# Designing a nanobody against the IS111A/IS1328/IS1533 transposase N-terminal domain

The target is the transposase IS111A/IS1328/IS1533 N-terminal domain-containing protein from Chloracidobacterium sp., and the binder is a nanobody. Both chains are numbered sequentially from their first residue.

Target sequence: MAVYIGVDFHPYEQTLAFVDEADGEIRYKRFLHSDKAGIKAFYRKCGKDAVIGTEATGSLWWFEKLLFDNGMTLKIGDLG

Starting nanobody sequence: QVQLQESGGGLVQPGGSLRLSCAASGSISSIYFMGWYRQAPGKQREPVAISPGDVSPNYAEPVKGRFTISRDNAQNKVYLQMNSLKPEDTAVYYCWLLEFRRVKVSWGQGTQVTVSS

Predicted starting complex, target first:
Amino acid sequence: MAVYIGVDFHPYEQTLAFVDEADGEIRYKRFLHSDKAGIKAFYRKCGKDAVIGTEATGSLWWFEKLLFDNGMTLKIGDLG
Amino acid sequence: QVQLQESGGGLVQPGGSLRLSCAASGSISSIYFMGWYRQAPGKQREPVAISPGDVSPNYAEPVKGRFTISRDNAQNKVYLQMNSLKPEDTAVYYCWLLEFRRVKVSWGQGTQVTVSS
Repeated sequence: MAVYIGVDFHPYEQTLAFVDEADGEIRYKRFLHSDKAGIKAFYRKCGKDAVIGTEATGSLWWFEKLLFDNGMTLKIGDLG
Repeated sequence: QVQLQESGGGLVQPGGSLRLSCAASGSISSIYFMGWYRQAPGKQREPVAISPGDVSPNYAEPVKGRFTISRDNAQNKVYLQMNSLKPEDTAVYYCWLLEFRRVKVSWGQGTQVTVSS
């Protein structure tokens, strides 16, 4: 089952919205980046089929690694 | 803000086809998910199809194999091709859009699809 997540990513925090295809509900969550354990737990529950979208930013490297290590797809938008 | 305008609804016989269009206007980023929901009389709004951009779209089970979503990112439009329509597809169909920046969700006003003999 695929989960679609939009992320507004900042250096010290992120706010996300996701659509669970199973029930179509849009849910919101906010994480301080100091809460790495909470972030890891949340994204691991989303599963390998999750598609995460965010805008390009210079502070994404640890988040990209987290998602890659868990087999998830990160789509980085480009304001072209 | 983002405004969504649906079109293409109407009355069609069972087994027929319709194509819905949704145009997004206003100030939007180039980074968003788009899709379709529907709401039948007396029921809760339910998802139909999601287009996450250049990743494969996804569909609700009742419409798999019959409906196809597509996007024109240059024009900020999404389409829903609906084939082999059934009376249970009768609903108001709503376009929606999720912008990643500030995680903004926008909804259209809806277009009526009626499948009846």

Every structure and every outcome below was computed, with binding judged from modelled complexes; nothing was measured.

## CDR1 and CDR2 beside target Y4 and G77

Round 1 made a single change in CDR2, I50L. In the starting design, I50 rested against Y4 of the target. Predicted binding was unchanged, and the starting design stayed the current lead. The new L50 kept Y4 and also reached target M1, while R101 in CDR3 lost some of its packing against target E55. Leucine and isoleucine are nonpolar and equal in size, which probably explains why the swap mattered so little.

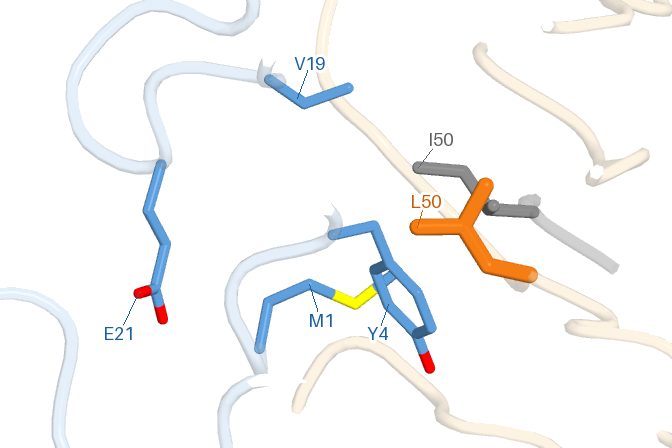
Close-up of I50L near target residues M1 and Y4, with the old side chain in gray, the new one in orange and the target's residues in blue. Here and below, any dashes link polar atoms that lie close in one sampled model; the text follows the consensus of the predictions, so the two can differ.

Round 2 changed CDR1 with I31K. The isoleucine had been lying against target G77. This change is predicted to improve binding by a large margin, and I31K became the current lead. In the model, the backbone of K31 hydrogen-bonds to target E55, and the neighboring F33 gains contact with target V51. E55 and D78 make this corner of the target acidic, so a positive side chain probably suits it better than a greasy one, although no salt bridge from K31 appears.

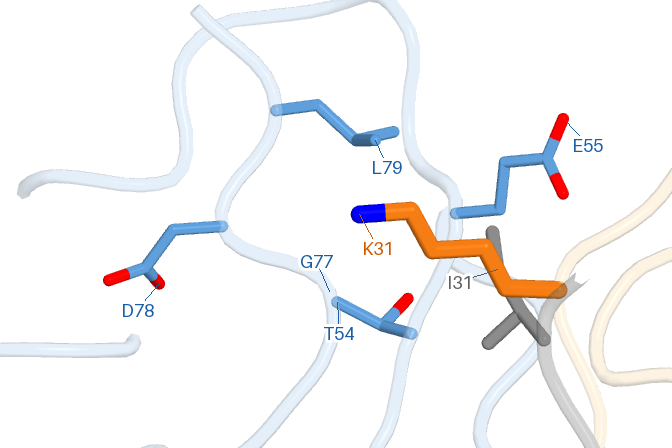
Close-up of I31K near target residues E55, G77 and D78.

Round 3 paired F33H in CDR1 with P52R in CDR2. F33 had been buried against Y4, I5, V51 and I76 of the target, and P52 had touched Y4. The pair ranked far worse, and the current lead stayed in place. The model no longer settled on a reliable placement, so there are no new contacts to read. Swapping two nonpolar side chains for more polar ones beside a largely nonpolar patch is a likely cause, but the pair can't say which change did the harm.

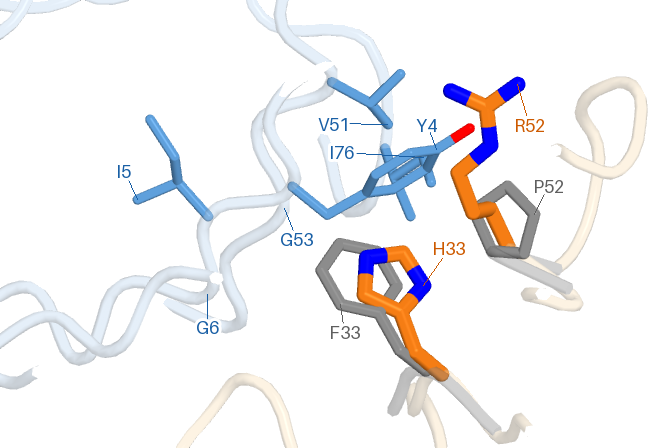
Close-up of F33H and P52R, laid onto the earlier design's pose, near target residues Y4, I5 and V51.

## From the M1 and Y4 edge to the G6, G53 and T54 patch

Round 4 joined N58D in CDR2 to R101K in CDR3. N58 had packed against target M1 and Y4, while R101 had formed a salt bridge with target E55. Predicted binding was improved, and N58D/R101K was carried forward as the current lead. D58 kept both packing contacts and added two hydrogen bonds, one to the backbone of target A2 and one to Y4. K101 gave up the salt bridge and only grazed target D8. The new hydrogen bonds at position 58 are the likelier source of the gain, but the two changes were not separated here.

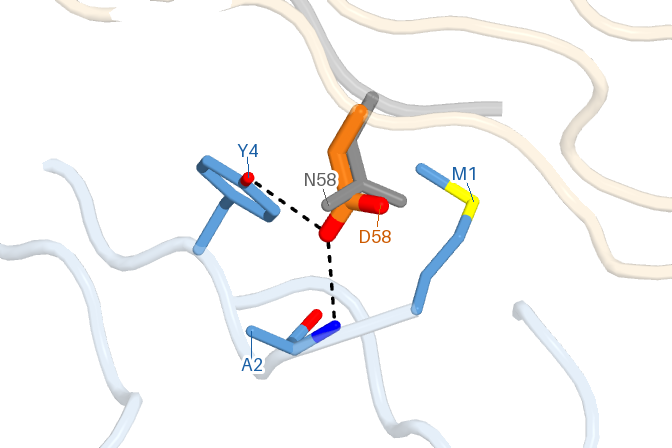
Close-up of N58D near target residues M1, A2 and Y4.

Round 5 combined K31I in CDR1 with V55G in CDR2. K31 had its backbone hydrogen bond to target E55 and lay against G77, while V55 packed against target K75. The pair is computed to be unfavorable, so the current lead was kept. I31 still met G77 but lost the bond to E55, and G55 had only a trace of contact left with K75. Further away, Y37 lost its hydrogen bond to the backbone of target G24. Losing the positive charge near the target's acids fits round 2, though the loss of the valine side chain may have contributed.

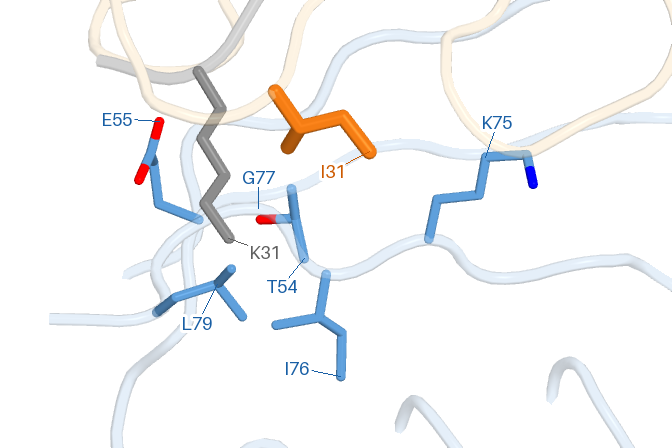
Close-up of K31I near target residues E55, K75 and G77.

Round 6 tested G53I in CDR2 together with F100H in CDR3. The binder's G53 had no lasting contact with the target, whereas F100 sat against target G6, G53 and T54. The pair is predicted to be very harmful, and the current lead did not change. No dependable pose came back. Replacing the nonpolar F100 ring with a more polar one is a plausible cause, but the bulk added at binder position 53 can't be ruled out.

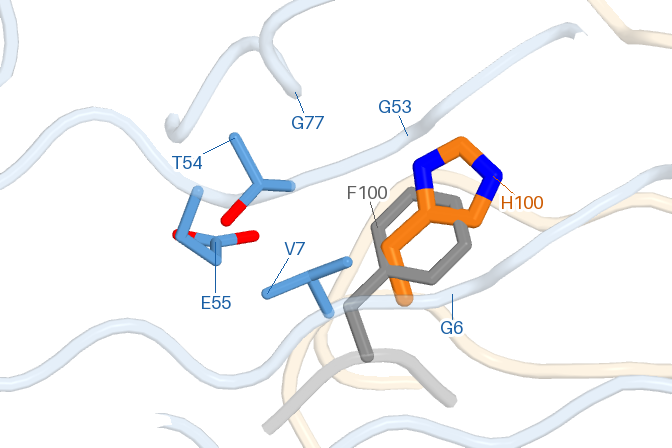
Close-up of F100H near target residues G6, G53 and T54.

Round 7 returned to CDR1 with F33E alone. F33 was packed against target Y4, I5 and V51. Predicted binding was greatly reduced, and the current lead stood. Once again the model offered no trustworthy placement. A negative charge facing nonpolar I5 and V51 would lose water without gaining a partner, which is probably enough to explain the result.

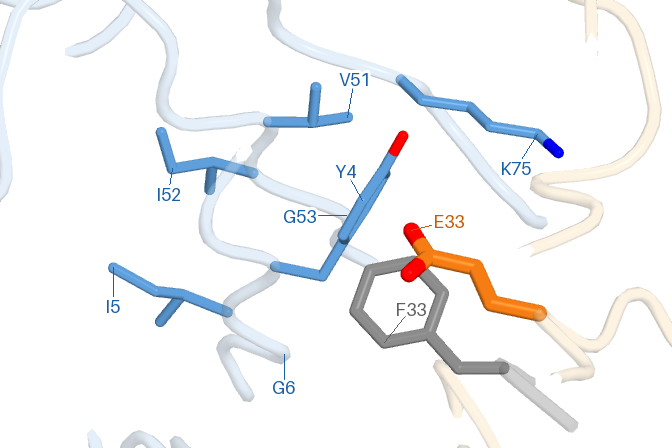
Close-up of F33E near target residues Y4, I5 and V51.

## The outer edge of CDR2 and the middle of CDR3

Round 8 tried Y59I in CDR2. Y59 made only slight contact with target M1. The change is predicted to be harmless, with no real difference in rank, and the current lead was retained. I59 touched M1 just as lightly, and the adjacent A60 moved into contact with it. A side chain that does so little at the interface can probably be swapped at little cost.

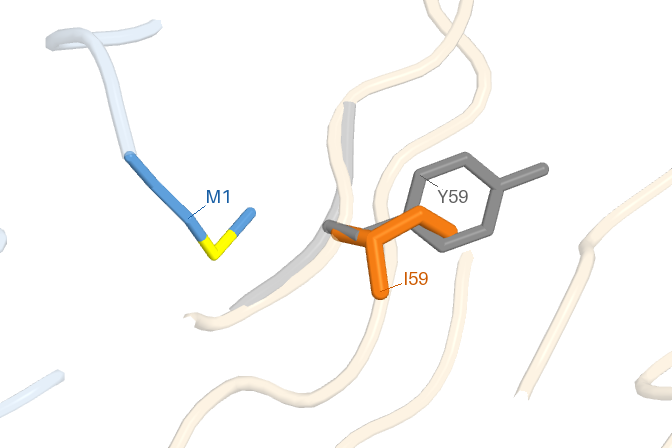
Close-up of Y59I near target residue M1.

Round 9 put P52Y in CDR2 alongside K101L in CDR3. P52 lay against target Y4, and K101 was barely in reach of target D8. This combination ranked far worse, leaving the current lead as it was. The modelled complex had no reliable arrangement to inspect. Because K101 contributed little contact, the much bulkier side chain at position 52 is the more likely problem, but that remains a guess.

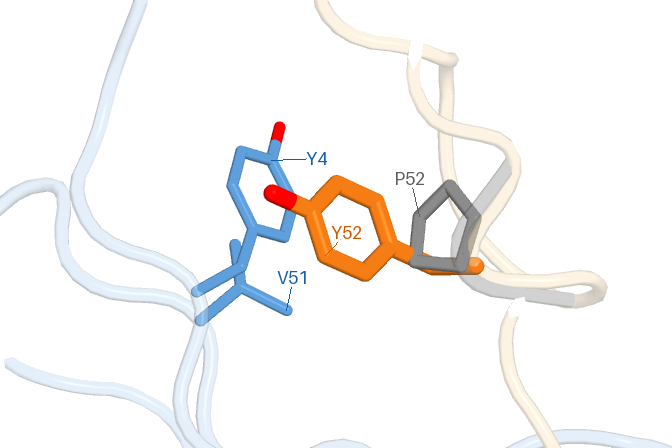
Close-up of P52Y, laid onto the earlier design's pose, near target residues Y4 and V51.

Round 10 made I50A in CDR2 and L98G in CDR3 together. I50 packed against target M1 and Y4, and L98 against target A17. The pair is predicted to impair binding severely, and the current lead held. No pose could be trusted. Both changes cut away nonpolar surface, and the interface probably could not spare that much, although the share owed to each is unknown.

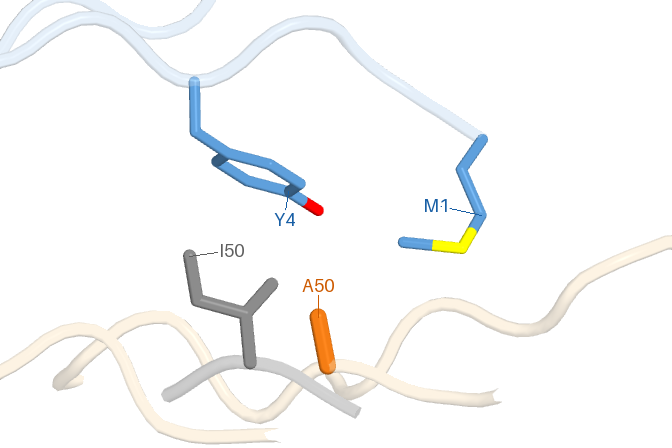
Close-up of I50A near target residues M1 and Y4.

Round 11 tested F100K in CDR3 by itself. F100 was still seated against target G6, G53 and T54. The change is computed to be strongly unfavorable, so the current lead remained. The model lost its confident placement. Lysine replaces a flat nonpolar ring with a flexible charged chain, a poor match for a surface contacted through two glycines and a threonine.

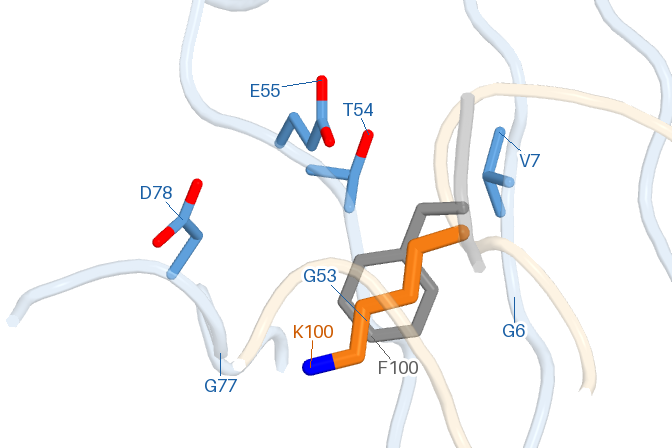
Close-up of F100K near target residues G6, G53 and T54.

## Position 58 and the aromatic side chains of CDR1 and CDR3

Round 12 paired D58Y in CDR2 with K101R in CDR3. D58 packed against target M1 and Y4 and hydrogen-bonded to Y4 and to the backbone of A2, while K101 had only slight contact with D8. Predicted binding was reduced, and the current lead was not replaced. Y58 kept Y4 but lost M1 and both hydrogen bonds. R101 made light contact with D8 and E55. P47 and I50 also came away from M1, and V103 from target V7. The lost hydrogen bonds probably mattered, though the arginine was changed at the same time.

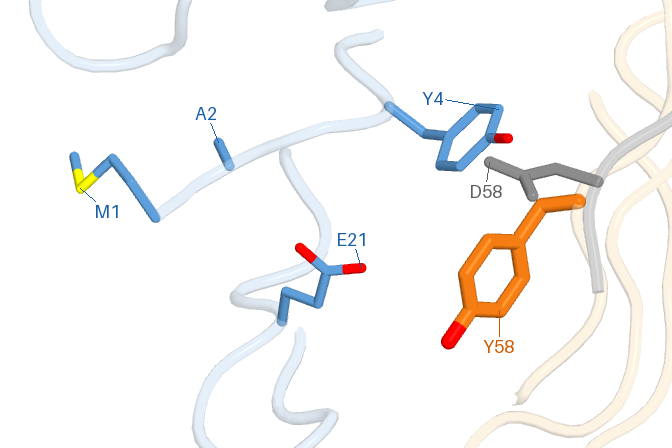
Close-up of D58Y near target residues M1, A2 and Y4.

Round 13 tried F33W in CDR1, an aromatic replacement for the phenylalanine packed on target Y4, I5 and V51. It ranked far worse, and the current lead stayed. W33 actually touched more of the target, adding I52 and G53 to the original three residues. Elsewhere, however, K31 lost its backbone hydrogen bond to E55, Y37 lost its bond to the G24 backbone, and P47 lost its packing on G24. The larger ring probably fits only by disturbing its surroundings.

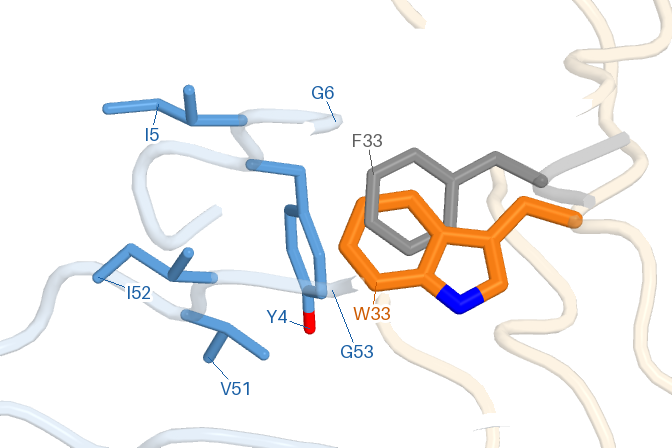
Close-up of F33W near target residues Y4, I5, V51, I52 and G53.

Round 14 made the small change F100Y in CDR3, at the ring resting on target G6, G53 and T54. The change is predicted to be harmful, though the drop was more moderate than with lysine, and the current lead was kept. Y100 held the same three contacts, so the contacts don't explain the loss. One possibility is that the added hydroxyl pays a cost for leaving water without finding a partner.

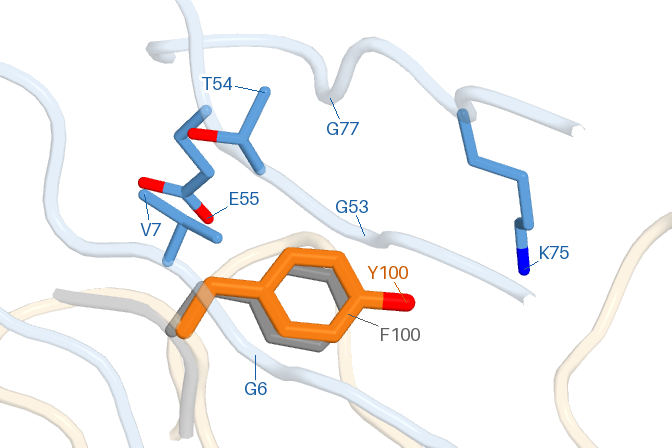
Close-up of F100Y near target residues G6, G53 and T54.

## The rim of CDR1 and CDR2

Round 15 changed S29N in CDR1. S29 had only faint contact with target E55. Predicted binding was essentially unchanged, and the current lead carried on. N29 had no lasting contact of its own, while neighboring S30 gained a hydrogen bond to E55. One small polar residue replaced another at the margin, so a neutral result is unsurprising.

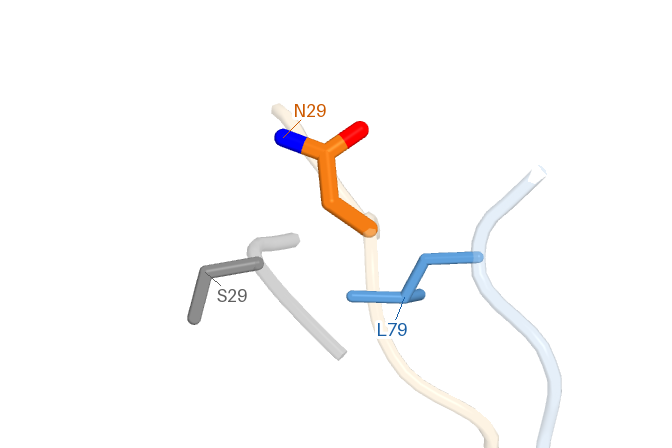
Close-up of S29N near target residue L79.

Round 16 came back to CDR2 with Y59H. As before, Y59 just touched target M1. The change ranked about level with the current lead, which was retained. H59 touched M1 equally lightly, and A60 again came into contact with it. Isoleucine and histidine have little in common, so this position probably has little say in binding.

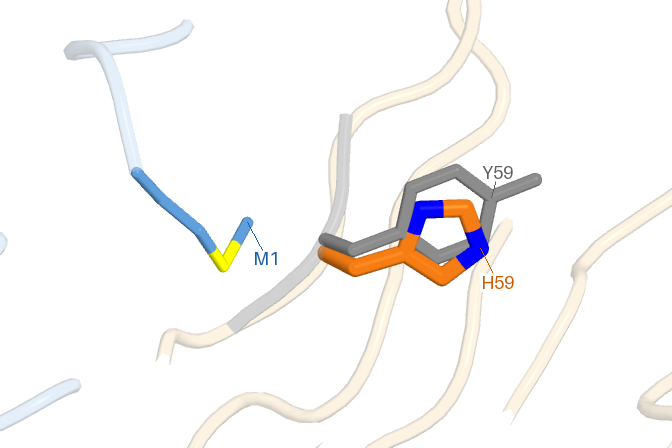
Close-up of Y59H near target residue M1.

Round 17 tested K31R in CDR1. K31 held its backbone hydrogen bond to target E55 and its packing on G77. The change is predicted to be harmless but no improvement, so the current lead stayed. R31 kept the backbone bond and added a salt bridge to target D78, and S30 gained a hydrogen bond to E55. Both residues are positively charged, which probably matters more here than the particular side chain.

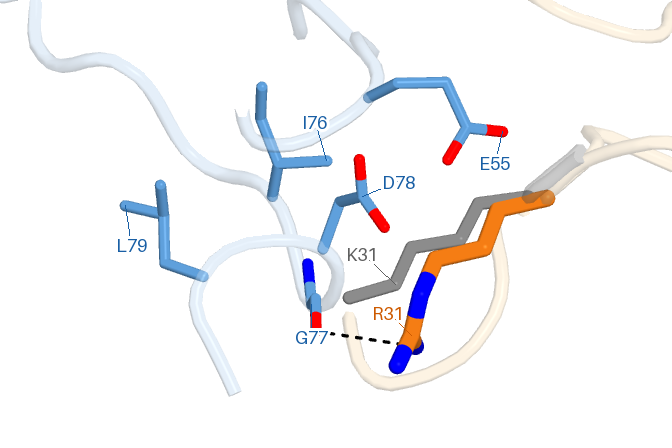
Close-up of K31R near target residues E55, G77 and D78.

## CDR3 against V7 to Y28, and CDR2 near K75 and Y4

Round 18 changed V103H in CDR3. V103 was tucked among target V7, T15, L16, A17 and Y28. Predicted binding was sharply reduced, and the current lead was unaffected. H103 kept four of those contacts but lost V7. The surrounding interface also shifted: F33 lost I5, and Y37 and P47 lost their contacts with G24. A larger, more polar ring is probably a poor replacement for valine in this mostly nonpolar setting.

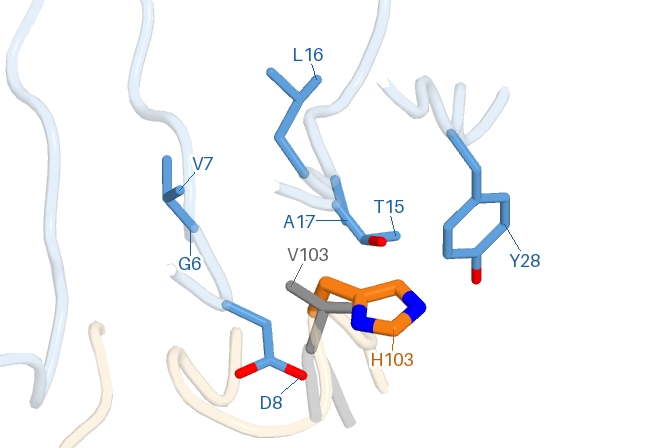
Close-up of V103H near target residues V7, T15, L16, A17 and Y28.

Round 19 combined V55G and D58N, both in CDR2. V55 packed on target K75, and D58 held its packing on M1 and Y4 along with its two hydrogen bonds. The pair ranked worse, and the current lead was kept. G55 barely met K75, while N58 kept Y4 and the bond to the A2 backbone but lost M1 and the hydrogen bond to Y4. Both sites lost contact, so the blame can't be divided.

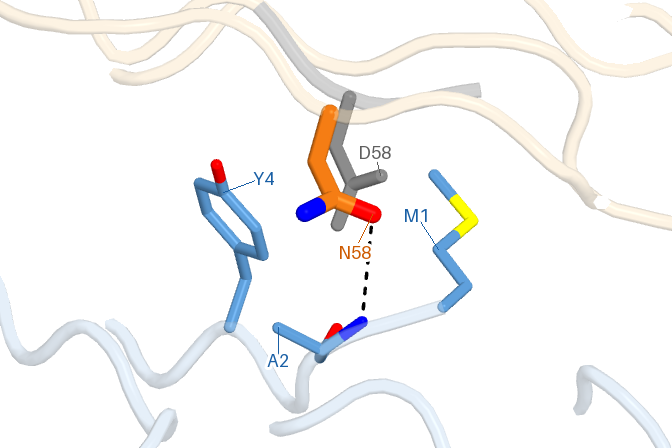
Close-up of D58N near target residues M1, A2 and Y4.

## The leading design

The best-ranked design overall was the lead from round 4, which carries I31K, N58D and R101K. It is predicted to bind far better than the starting nanobody.

Final nanobody sequence: QVQLQESGGGLVQPGGSLRLSCAASGSISSKYFMGWYRQAPGKQREPVAISPGDVSPDYAEPVKGRFTISRDNAQNKVYLQMNSLKPEDTAVYYCWLLEFKRVKVSWGQGTQVTVSS

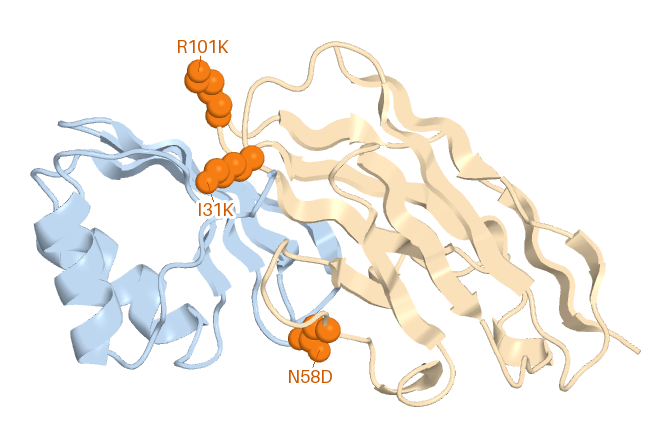
The whole final complex, with the target in pale blue, the binder in pale orange and the side chains that differ from the start as orange spheres.

## What this target wants from a binder

The predictions favor a nonpolar center with charged and hydrogen-bonding groups placed around it. Position 33 should stay phenylalanine, against target Y4, I5 and V51: glutamate and tryptophan each failed alone, and histidine failed in a pair. Position 100 also favors phenylalanine, against target G6, G53 and T54. Lysine was far worse there, and even tyrosine cost something. Position 103 wants a compact nonpolar side chain such as valine.

At position 31, a positive charge is favored beside target E55 and D78, and lysine and arginine ranked alike. At position 58, aspartate looks best for hydrogen bonding to Y4 and the A2 backbone, but every test there came with a second change. Position 50 accepts isoleucine or leucine. Alanine there failed only together with the loss of L98, so keeping both nonpolar residues is the cautious choice.

P52 and V55 are also worth keeping, though neither was tested alone, and the role of position 101 is unresolved. Positions 29 and 59 tolerated change and offer room for other needs. Above all, the predictions warn against putting charge or extra polarity into the nonpolar center, and against assuming that a larger ring with more contacts will bind better.